# A minibinder against a LytR/AlgR family response regulator

A leucine on a β-strand is the landmark of this site, with an aspartate on a nearby loop and tyrosines on the surrounding strands and helix. The target is a LytR/AlgR family response regulator transcription factor from Weeksellaceae, possibly a single domain of it, and the binder was a helical miniprotein of 77 residues. Nothing was measured in the laboratory: all structures and binding effects are computational predictions.

Target sequence: MHNGYDEIIYIEAQGDYLKIVTKAGSYITLATLKSMENALVKTKLIKVQRSFIINTSFVRAINGNMIELDNGKSISISVNKKEELFRFLGLKQ

Starting binder: NPPLSKEDKAYVEAIKLIFKRNPDWVKKNEKNLAKIFKSAKGKSPKAVDRAISEYMLAQGKLKLIQEFYNLYKEAKQ

A model of the two together, with the target as the first chain:
């Protein structure tokens, strides 16, 4: 099992850089959100809007279009990504 | 071609240092790194740095990524 991804809570695009927030702290790297999304195929991390990828393992609550993460961060989800998120969480039949 | 800016010199320096400090990683990844440099022919040092960072990210090497960014920040000062 490759290390690193399971501890990621969310990833935020900040200009030319990504901020990667983990349980142990945050990291900054020169990368696009698209390249990160491609690297995370078949993981529990999904892009929920233009600037954010979240780890579905850390979702505490969803209220309307707002996702609350275990660390208190709240992130809006785009309408077209809501179905995908619910599928990852097992909420859609 | 214009001379390298201070920022571009910092990207180049960070690339040199991360490879020097991580020779086992470089050896294990030499074929893919060679592809990155071949594809980066004519591109800026920033573009090369990004390609290396994205490769490290695809490997899940978060501590290596942090070291690489810190080397860039130090070189840019």
């Amino acid at each position: 099992m490759h290390n690193g991804y399971d501890e990621i809570i969310y990833i935020e695009a900040q200009g030319d850089y990504l901020k990667i927030v983990t349980k142990a702290g945050s990291y900054i790297t020169l990368a696009t959100l698209k390249s990160m999304e491609n690297a995370l195929v078949k993981t529990k991390l999904i892009k929920v809007q233009r600037s954010f990828i979240i780890n579905t393992s850390f979702v505490r609550a969803i209220n309307g279009n707002m996702i609350e993460l275990d660390n208190g961060k709240s992130i809006s989800i785009s309408v077209n990504k809501k179905e995908e998120l619910f599928r990852f969480l097992g909420l859609k039949q | 071609n214009p001379p390298l800016s201070k920022e571009d010199k910092a990207y180049v320096e960070a690339i040199k240092l991360i490879f020097k400090r991580n020779p086992d990683w470089v050896k294990k990844n030499e074929k893919n790194l060679a592809k990155i440099f071949k594809s980066a022919k004519g591109k800026s040092p920033k573009a090369v740095d990004r390609a290396i960072s994205e490769y490290m990210l695809a490997q899940g090497k978060l501590k290596l990524i942090q070291e690489f960014y810190n080397l860039y920040k130090e070189a840019k000062q």

In the starting model, the binder's Tyr11, Lys46, Asp49 and Arg50 gathered around that leucine, target Leu30. Binder helix 3 ran on toward target Ser35 and Tyr5, while helix 4 lay along the strand carrying target Tyr27, Ile28 and Thr29. Every swap was made in the binder, and each variant was built on the running best and compared with it.

## Helices 3 and 4 along the strand

Arg50→Lys with Glu54→Asn came out far behind in the prediction. Both sat on helix 3, where Arg50 had packed against target Leu30 and Glu54 had hydrogen-bonded to target Ser35 and the backbone of Thr32. The variant had no reliable binding pose. Asparagine is shorter than glutamate and uncharged, so it may have failed to hold those bonds, though either swap could have been responsible.

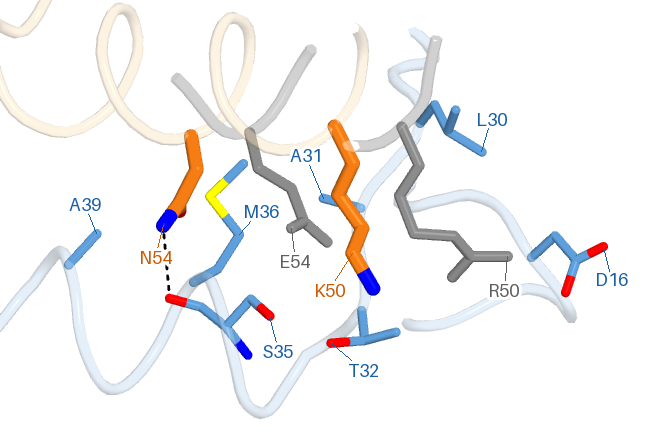
Glu54→Asn and Arg50→Lys near target Leu30, Thr32 and Ser35, with old side chains in gray, new ones in orange and target residues in blue. In every panel, a dashed line is a polar contact in that particular model; the text counts only contacts that most of the models share.

With Ser53→Asp and Ile65→Leu, predicted binding was greatly reduced. Ser53 on helix 3 had only grazed target Thr29 and Leu30, and Ile65 on helix 4 had rested on Thr29. No convincing complex emerged. A charge close to the strand may have been hard to accommodate, as may leucine's different branching.

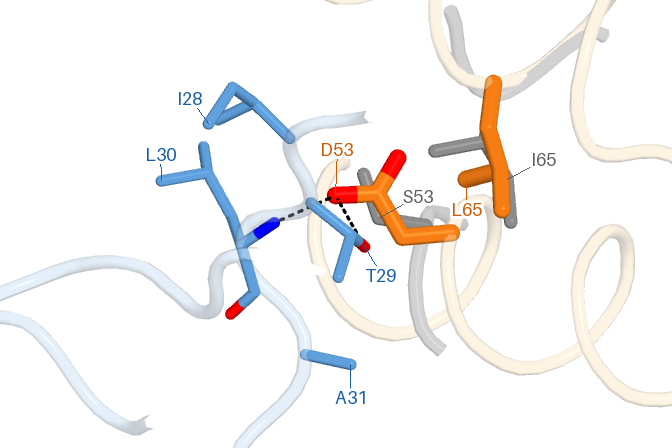
Ser53→Asp and Ile65→Leu beside target Ile28, Thr29, Leu30 and Ala31.

Ser53→Gly with Tyr72→Ile was also far inferior by the score, and the model could not place it with confidence. Tyr72, further along helix 4, had hardly reached target Tyr17, so the light contacts of these two residues do little to explain the loss. Glycine may have loosened helix 3.

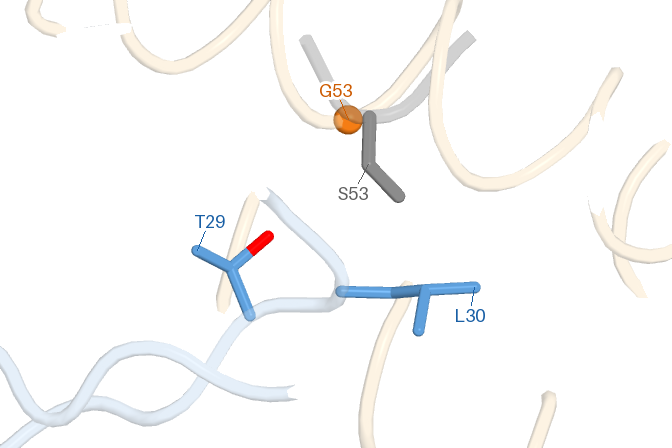
Ser53→Gly next to target Thr29 and Leu30.

The variant carrying Arg50→His and Glu54→Asp fell far behind in the prediction, with no dependable pose. Aspartate kept the negative charge but is a carbon shorter, which may have left target Thr32 and Ser35 out of reach. Histidine also lacks the long stem that arginine had laid against target Leu30, so the cause remained ambiguous.

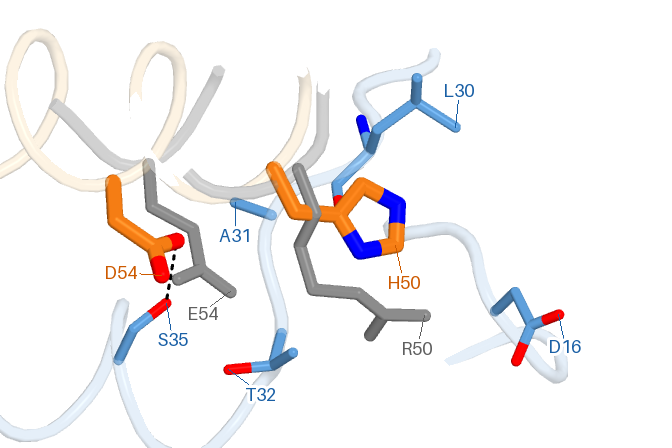
Glu54→Asp and Arg50→His with target Asp16, Leu30, Ala31, Thr32 and Ser35.

Leu62→Phe and Tyr69→Leu, both on helix 4, sharply reduced predicted binding. Leu62 had nestled among target Gly4, Ile8 and Tyr27, and Tyr69 had covered target Tyr17 and Ile28. The binding pose became uncertain. Although both replacements were hydrophobic, a ring might have crowded the first site, and leucine might have left the second poorly covered.

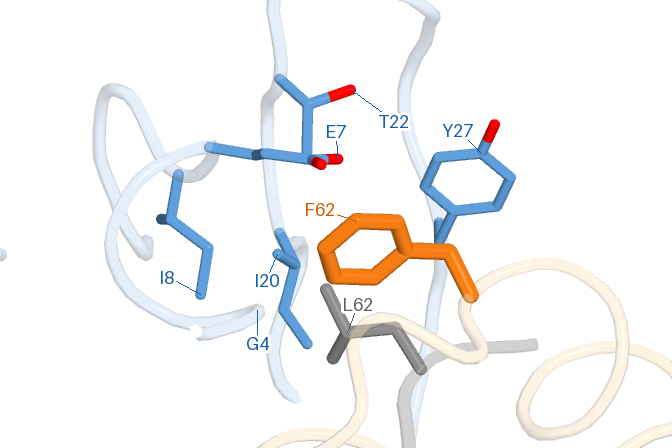
Leu62→Phe among target Gly4, Ile8, Ile20, Thr22 and Tyr27.

## The connecting loop and the flanking contacts

Asp49→Ala with Gly60→Leu came out ahead in the prediction and became the running best. On helix 3, alanine only brushed target Leu30, where aspartate had packed. In the loop between helices 3 and 4, leucine settled against target Asn3, Gly4 and Tyr5, which glycine had scarcely met. Binder Gln66 gained a hydrogen bond to the backbone of target Ile28, while binder Leu57 lost its backbone bond to target Tyr5. Either the added packing or the removal of a charge beside a hydrophobic residue could have helped.

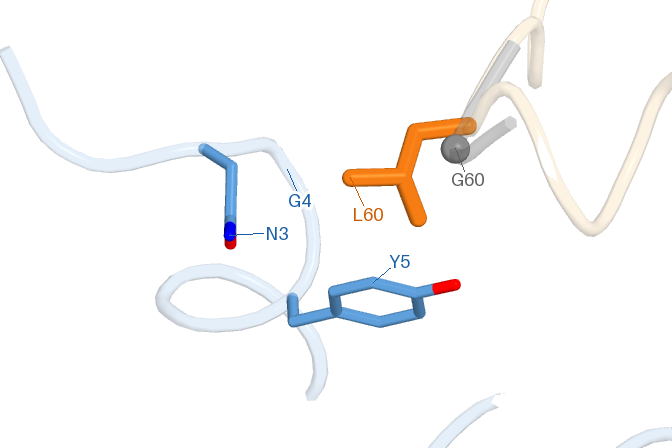
Gly60→Leu beside target Asn3, Gly4 and Tyr5.

On its own, Glu54→Gln was far inferior by the score. Glutamine still touched target Ser35, but the hydrogen bonds to Ser35 and the Thr32 backbone were gone, as was the packing on Ala31. Elsewhere, binder Lys46 left target Leu30, and binder Glu7 came close to the like charge of target Asp16. Since glutamine matches glutamate in length, the result suggested that the carboxylate itself mattered, both of its oxygens being good hydrogen-bond acceptors.

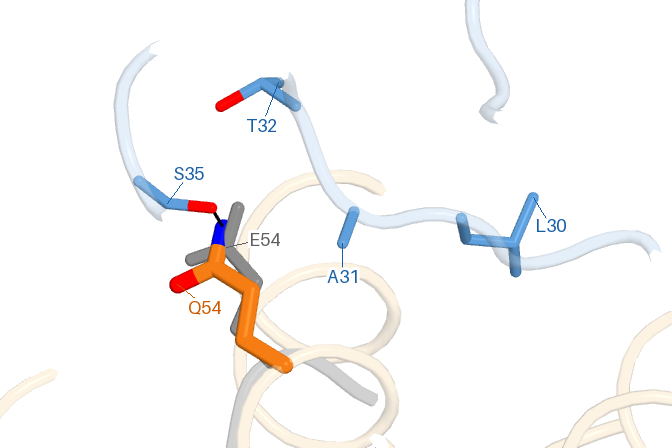
Glu54→Gln facing target Leu30, Ala31, Thr32 and Ser35.

Predicted binding was reduced by Ala58→Leu with Gln66→Ile. Ala58, late in helix 3, had lightly touched target Tyr5, whereas leucine found no lasting partner. On helix 4, isoleucine kept the packing on target Tyr27 but had no amide to bond with the Ile28 backbone. The pose shifted, drawing binder Leu57 toward target Ser35 and Ala39 and taking binder Leu62 off target Tyr27. The added bulk may have fitted the original arrangement poorly.

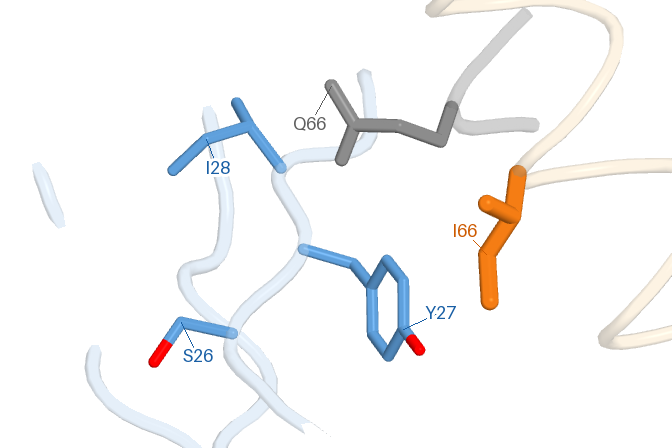
Gln66→Ile alongside target Ser26, Tyr27 and Ile28.

Lys46→Glu and Glu54→Ser left the design far behind in the prediction. Lys46 on helix 3 had formed a salt bridge with target Asp16 and packed on Leu30. No credible pose remained. Reversing the charge would be expected to repel Asp16, and serine offered neither the reach nor the carboxylate of Glu54.

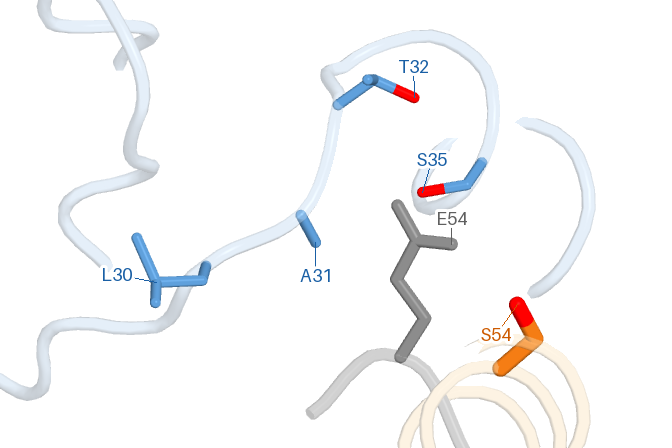
Glu54→Ser opposite target Leu30, Ala31, Thr32 and Ser35.

Pairing Ile65→Met with Tyr69→His on helix 4 gave a variant that was far inferior by the score and could not be docked reliably. Methionine put a longer chain where isoleucine had met target Thr29, and histidine offered a smaller, more polar ring where tyrosine had met target Tyr17 and Ile28. Either might have unseated the helix.

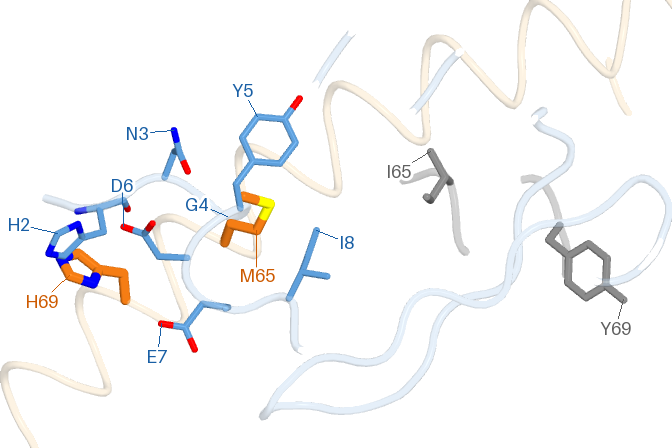
Tyr69→His and Ile65→Met, with the variant laid onto the earlier design's pose and target residues His2 through Ile8 drawn.

Tyr11→Lys with Lys46→Ile cut predicted binding steeply. Tyr11, on helix 1, had packed on target Leu30 and, in the running best, hydrogen-bonded to target Tyr17. The model found no trustworthy pose. The swaps removed an aromatic cover from Leu30 and the salt bridge to target Asp16, and the new lysine apparently could not substitute for the old one.

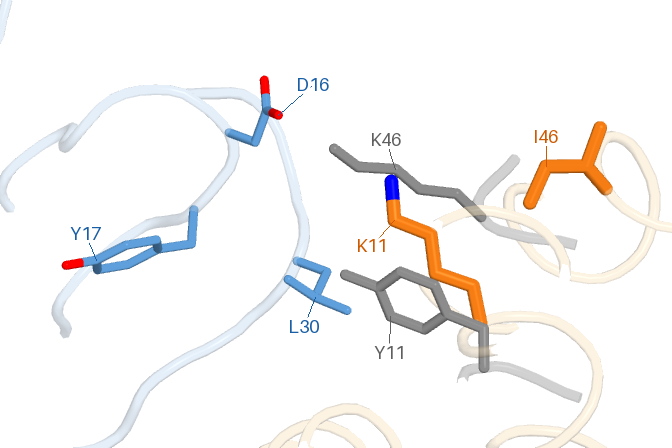
Tyr11→Lys and Lys46→Ile around target Asp16, Tyr17 and Leu30.

## The surface around target Thr29

Ile65→Ala, made alone, improved predicted binding and was carried forward. Alanine still packed on target Thr29, and its neighbours in the binder gained contacts: Ser53 hydrogen-bonded to the backbone of target Leu30, Leu57 reached target Thr29, and Leu62 met target Ile20. The small side chain probably let the helices settle closer to the strand. That reading also fitted the losses with leucine and methionine here, although both had come with other swaps.

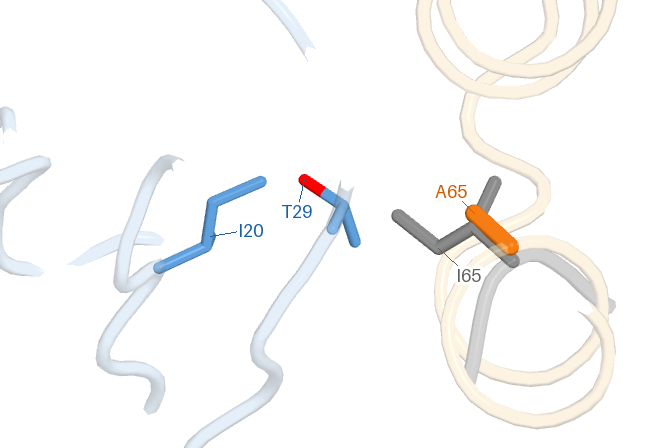
Ile65→Ala near target Ile20 and Thr29.

Ala49→Trp with Leu57→Pro came out far behind in the prediction, lacking any well-defined pose. Leu57 on helix 3 had lain across target Ile20, Thr29 and Met36. Proline would be expected to give up that packing and distort the helix, while tryptophan brought a large ring system to a position that had only skimmed target Leu30.

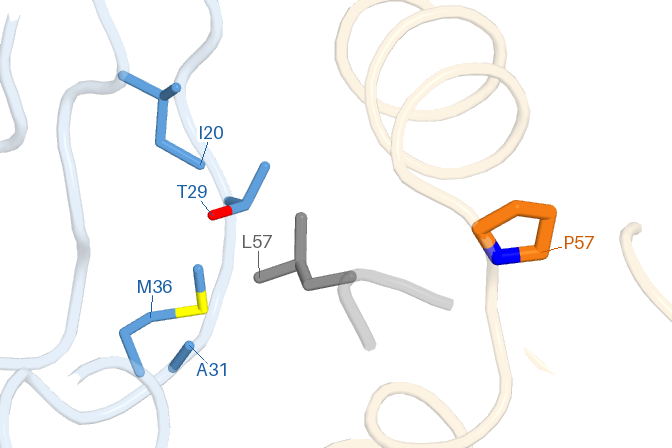
Leu57→Pro with target Ile20, Thr29, Ala31 and Met36, the variant laid onto the earlier design's pose.

The combination of Leu57→Ile and Tyr69→Asn was inferior by the score. Isoleucine kept the contact with target Met36 but lost Ile20 and Thr29, perhaps because it branches closer to the backbone. Asparagine gave up target Tyr17, while packing on Ile28 and Thr29 and bonding to the Ile28 backbone. Binder Leu62 also left target Ile20 and Tyr27, so the new polar contacts seemed not to repay the lost packing.

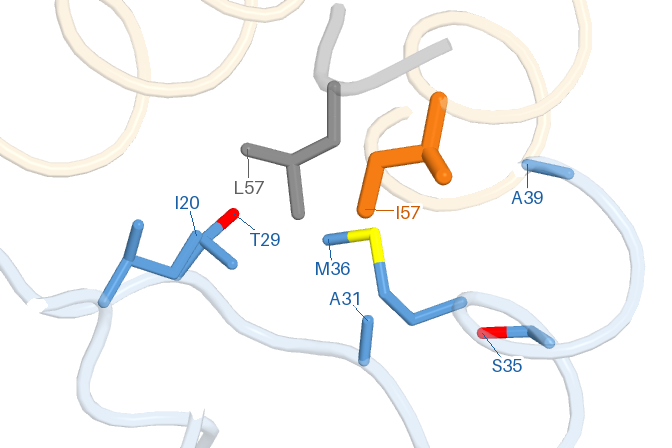
Leu57→Ile amid target Ile20, Thr29, Ala31, Ser35, Met36 and Ala39.

Predicted binding dropped heavily with Lys46→Tyr and Leu57→Met, and the binder's placement was uncertain. Tyrosine could not reproduce the salt bridge to target Asp16. Methionine, though hydrophobic, is unbranched and more flexible than leucine, and may have filled the space by target Ile20, Thr29 and Met36 less well.

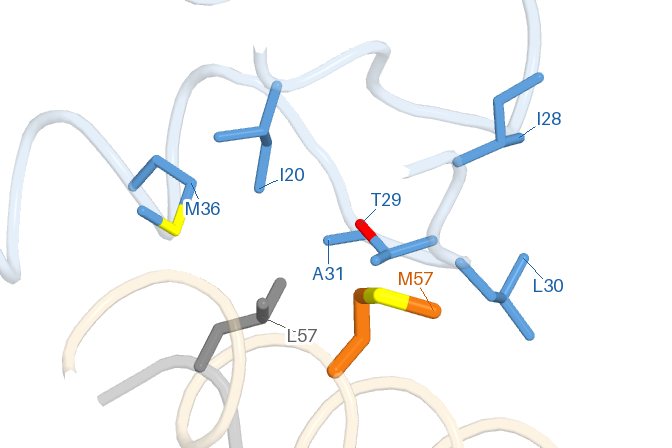
Leu57→Met near target Ile20, Thr29, Leu30 and Met36, with the variant laid onto the earlier design's pose.

## The turn near target Tyr5 and Tyr27

Leu60→Ile with Gln66→Arg was far inferior by the score. Leu60 had packed on target Gly4 and Tyr5, and Gln66 had touched target Tyr27 and bonded to the Ile28 backbone. The variant yielded no convincing complex. A β-branched residue may have strained the loop, or the long, charged arginine may have found no room against the strand.

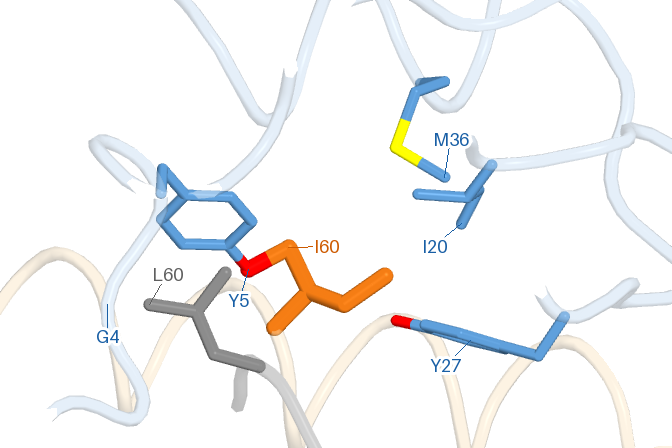
Leu60→Ile with target Gly4, Tyr5, Ile20, Tyr27 and Met36.

Leu60→Gly with Gln66→Gly came out far ahead in the prediction and became the running best. Both glycines made only glancing contact, so the leucine's packing and the glutamine's hydrogen bond were given up. In exchange, the backbones of binder Leu57 and Ala58 hydrogen-bonded to target Tyr5, and binder Leu62 packed on target Ile8. Removing side chains may have allowed a closer backbone fit, though neither swap could be credited alone. Position 60 was back to its starting residue, a hint that the earlier gain had owed something to Asp49→Ala.

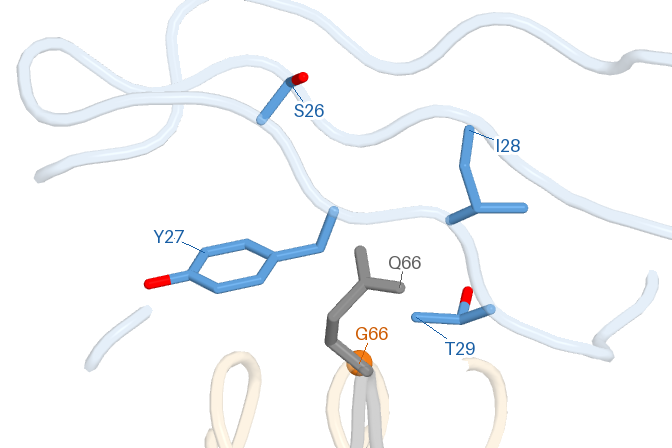
Gln66→Gly beside target Ser26, Tyr27, Ile28 and Thr29.

Lys46→Val and Ala58→Ile reduced predicted binding, and neither was kept. Valine lost the salt bridge to target Asp16 and only just reached Leu30, whereas isoleucine preserved the backbone bond to target Tyr5. The contacts pointed toward the missing lysine, but the swaps were not tested separately.

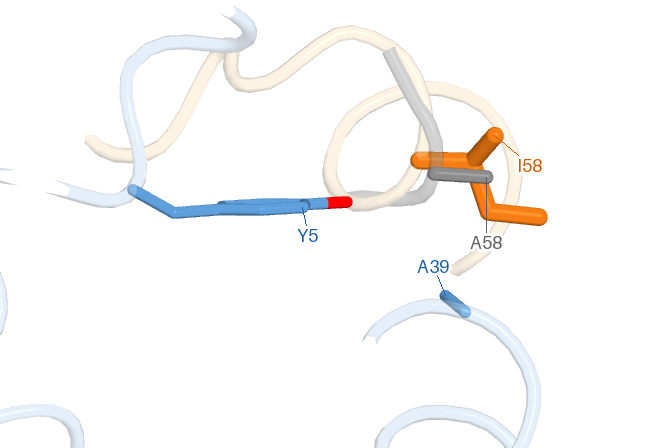
Ala58→Ile near target Tyr5 and Ala39.

## The interface as a whole

The best design overall differed from the start by Asp49→Ala, Ile65→Ala and Gln66→Gly, each a move to a smaller side chain. It was far superior to the starting binder by the score, and its interface was predicted with confidence.

Final binder: NPPLSKEDKAYVEAIKLIFKRNPDWVKKNEKNLAKIFKSAKGKSPKAVARAISEYMLAQGKLKLAGEFYNLYKEAKQ

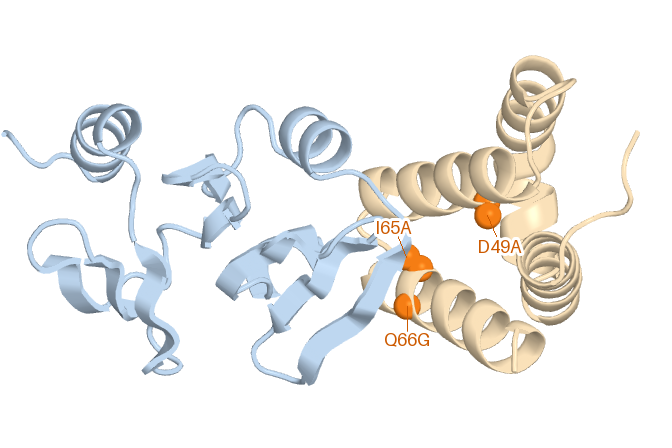
The whole final complex, with the target in pale blue, the binder in pale orange and the side chains that differ from the start as orange spheres.

The predictions favored a binder with glutamate at position 54, bonding to target Thr32 and Ser35, and lysine at 46, pairing with target Asp16. They kept binder Tyr11 and Arg50 around target Leu30, with Ser53 bonding to its backbone. Hydrophobic packing came from binder Leu57 on target Thr29 and Met36, Leu62 on target Ile8, Ile20 and Tyr27, and Tyr69 on target Ile28.

Between these anchors, the predictions favored small residues: alanine at binder positions 49, 58 and 65, and glycine at 60 and 66, with the backbone at 57 and 58 meeting target Tyr5. Only the preferences at 54 and 65 rested on single swaps. The changes to avoid, as modelled, were shortening or neutralizing Glu54, removing the positive charge at 46, reshaping the leucines at 57 and 62, and adding bulk where helix 4 crossed the target's strand.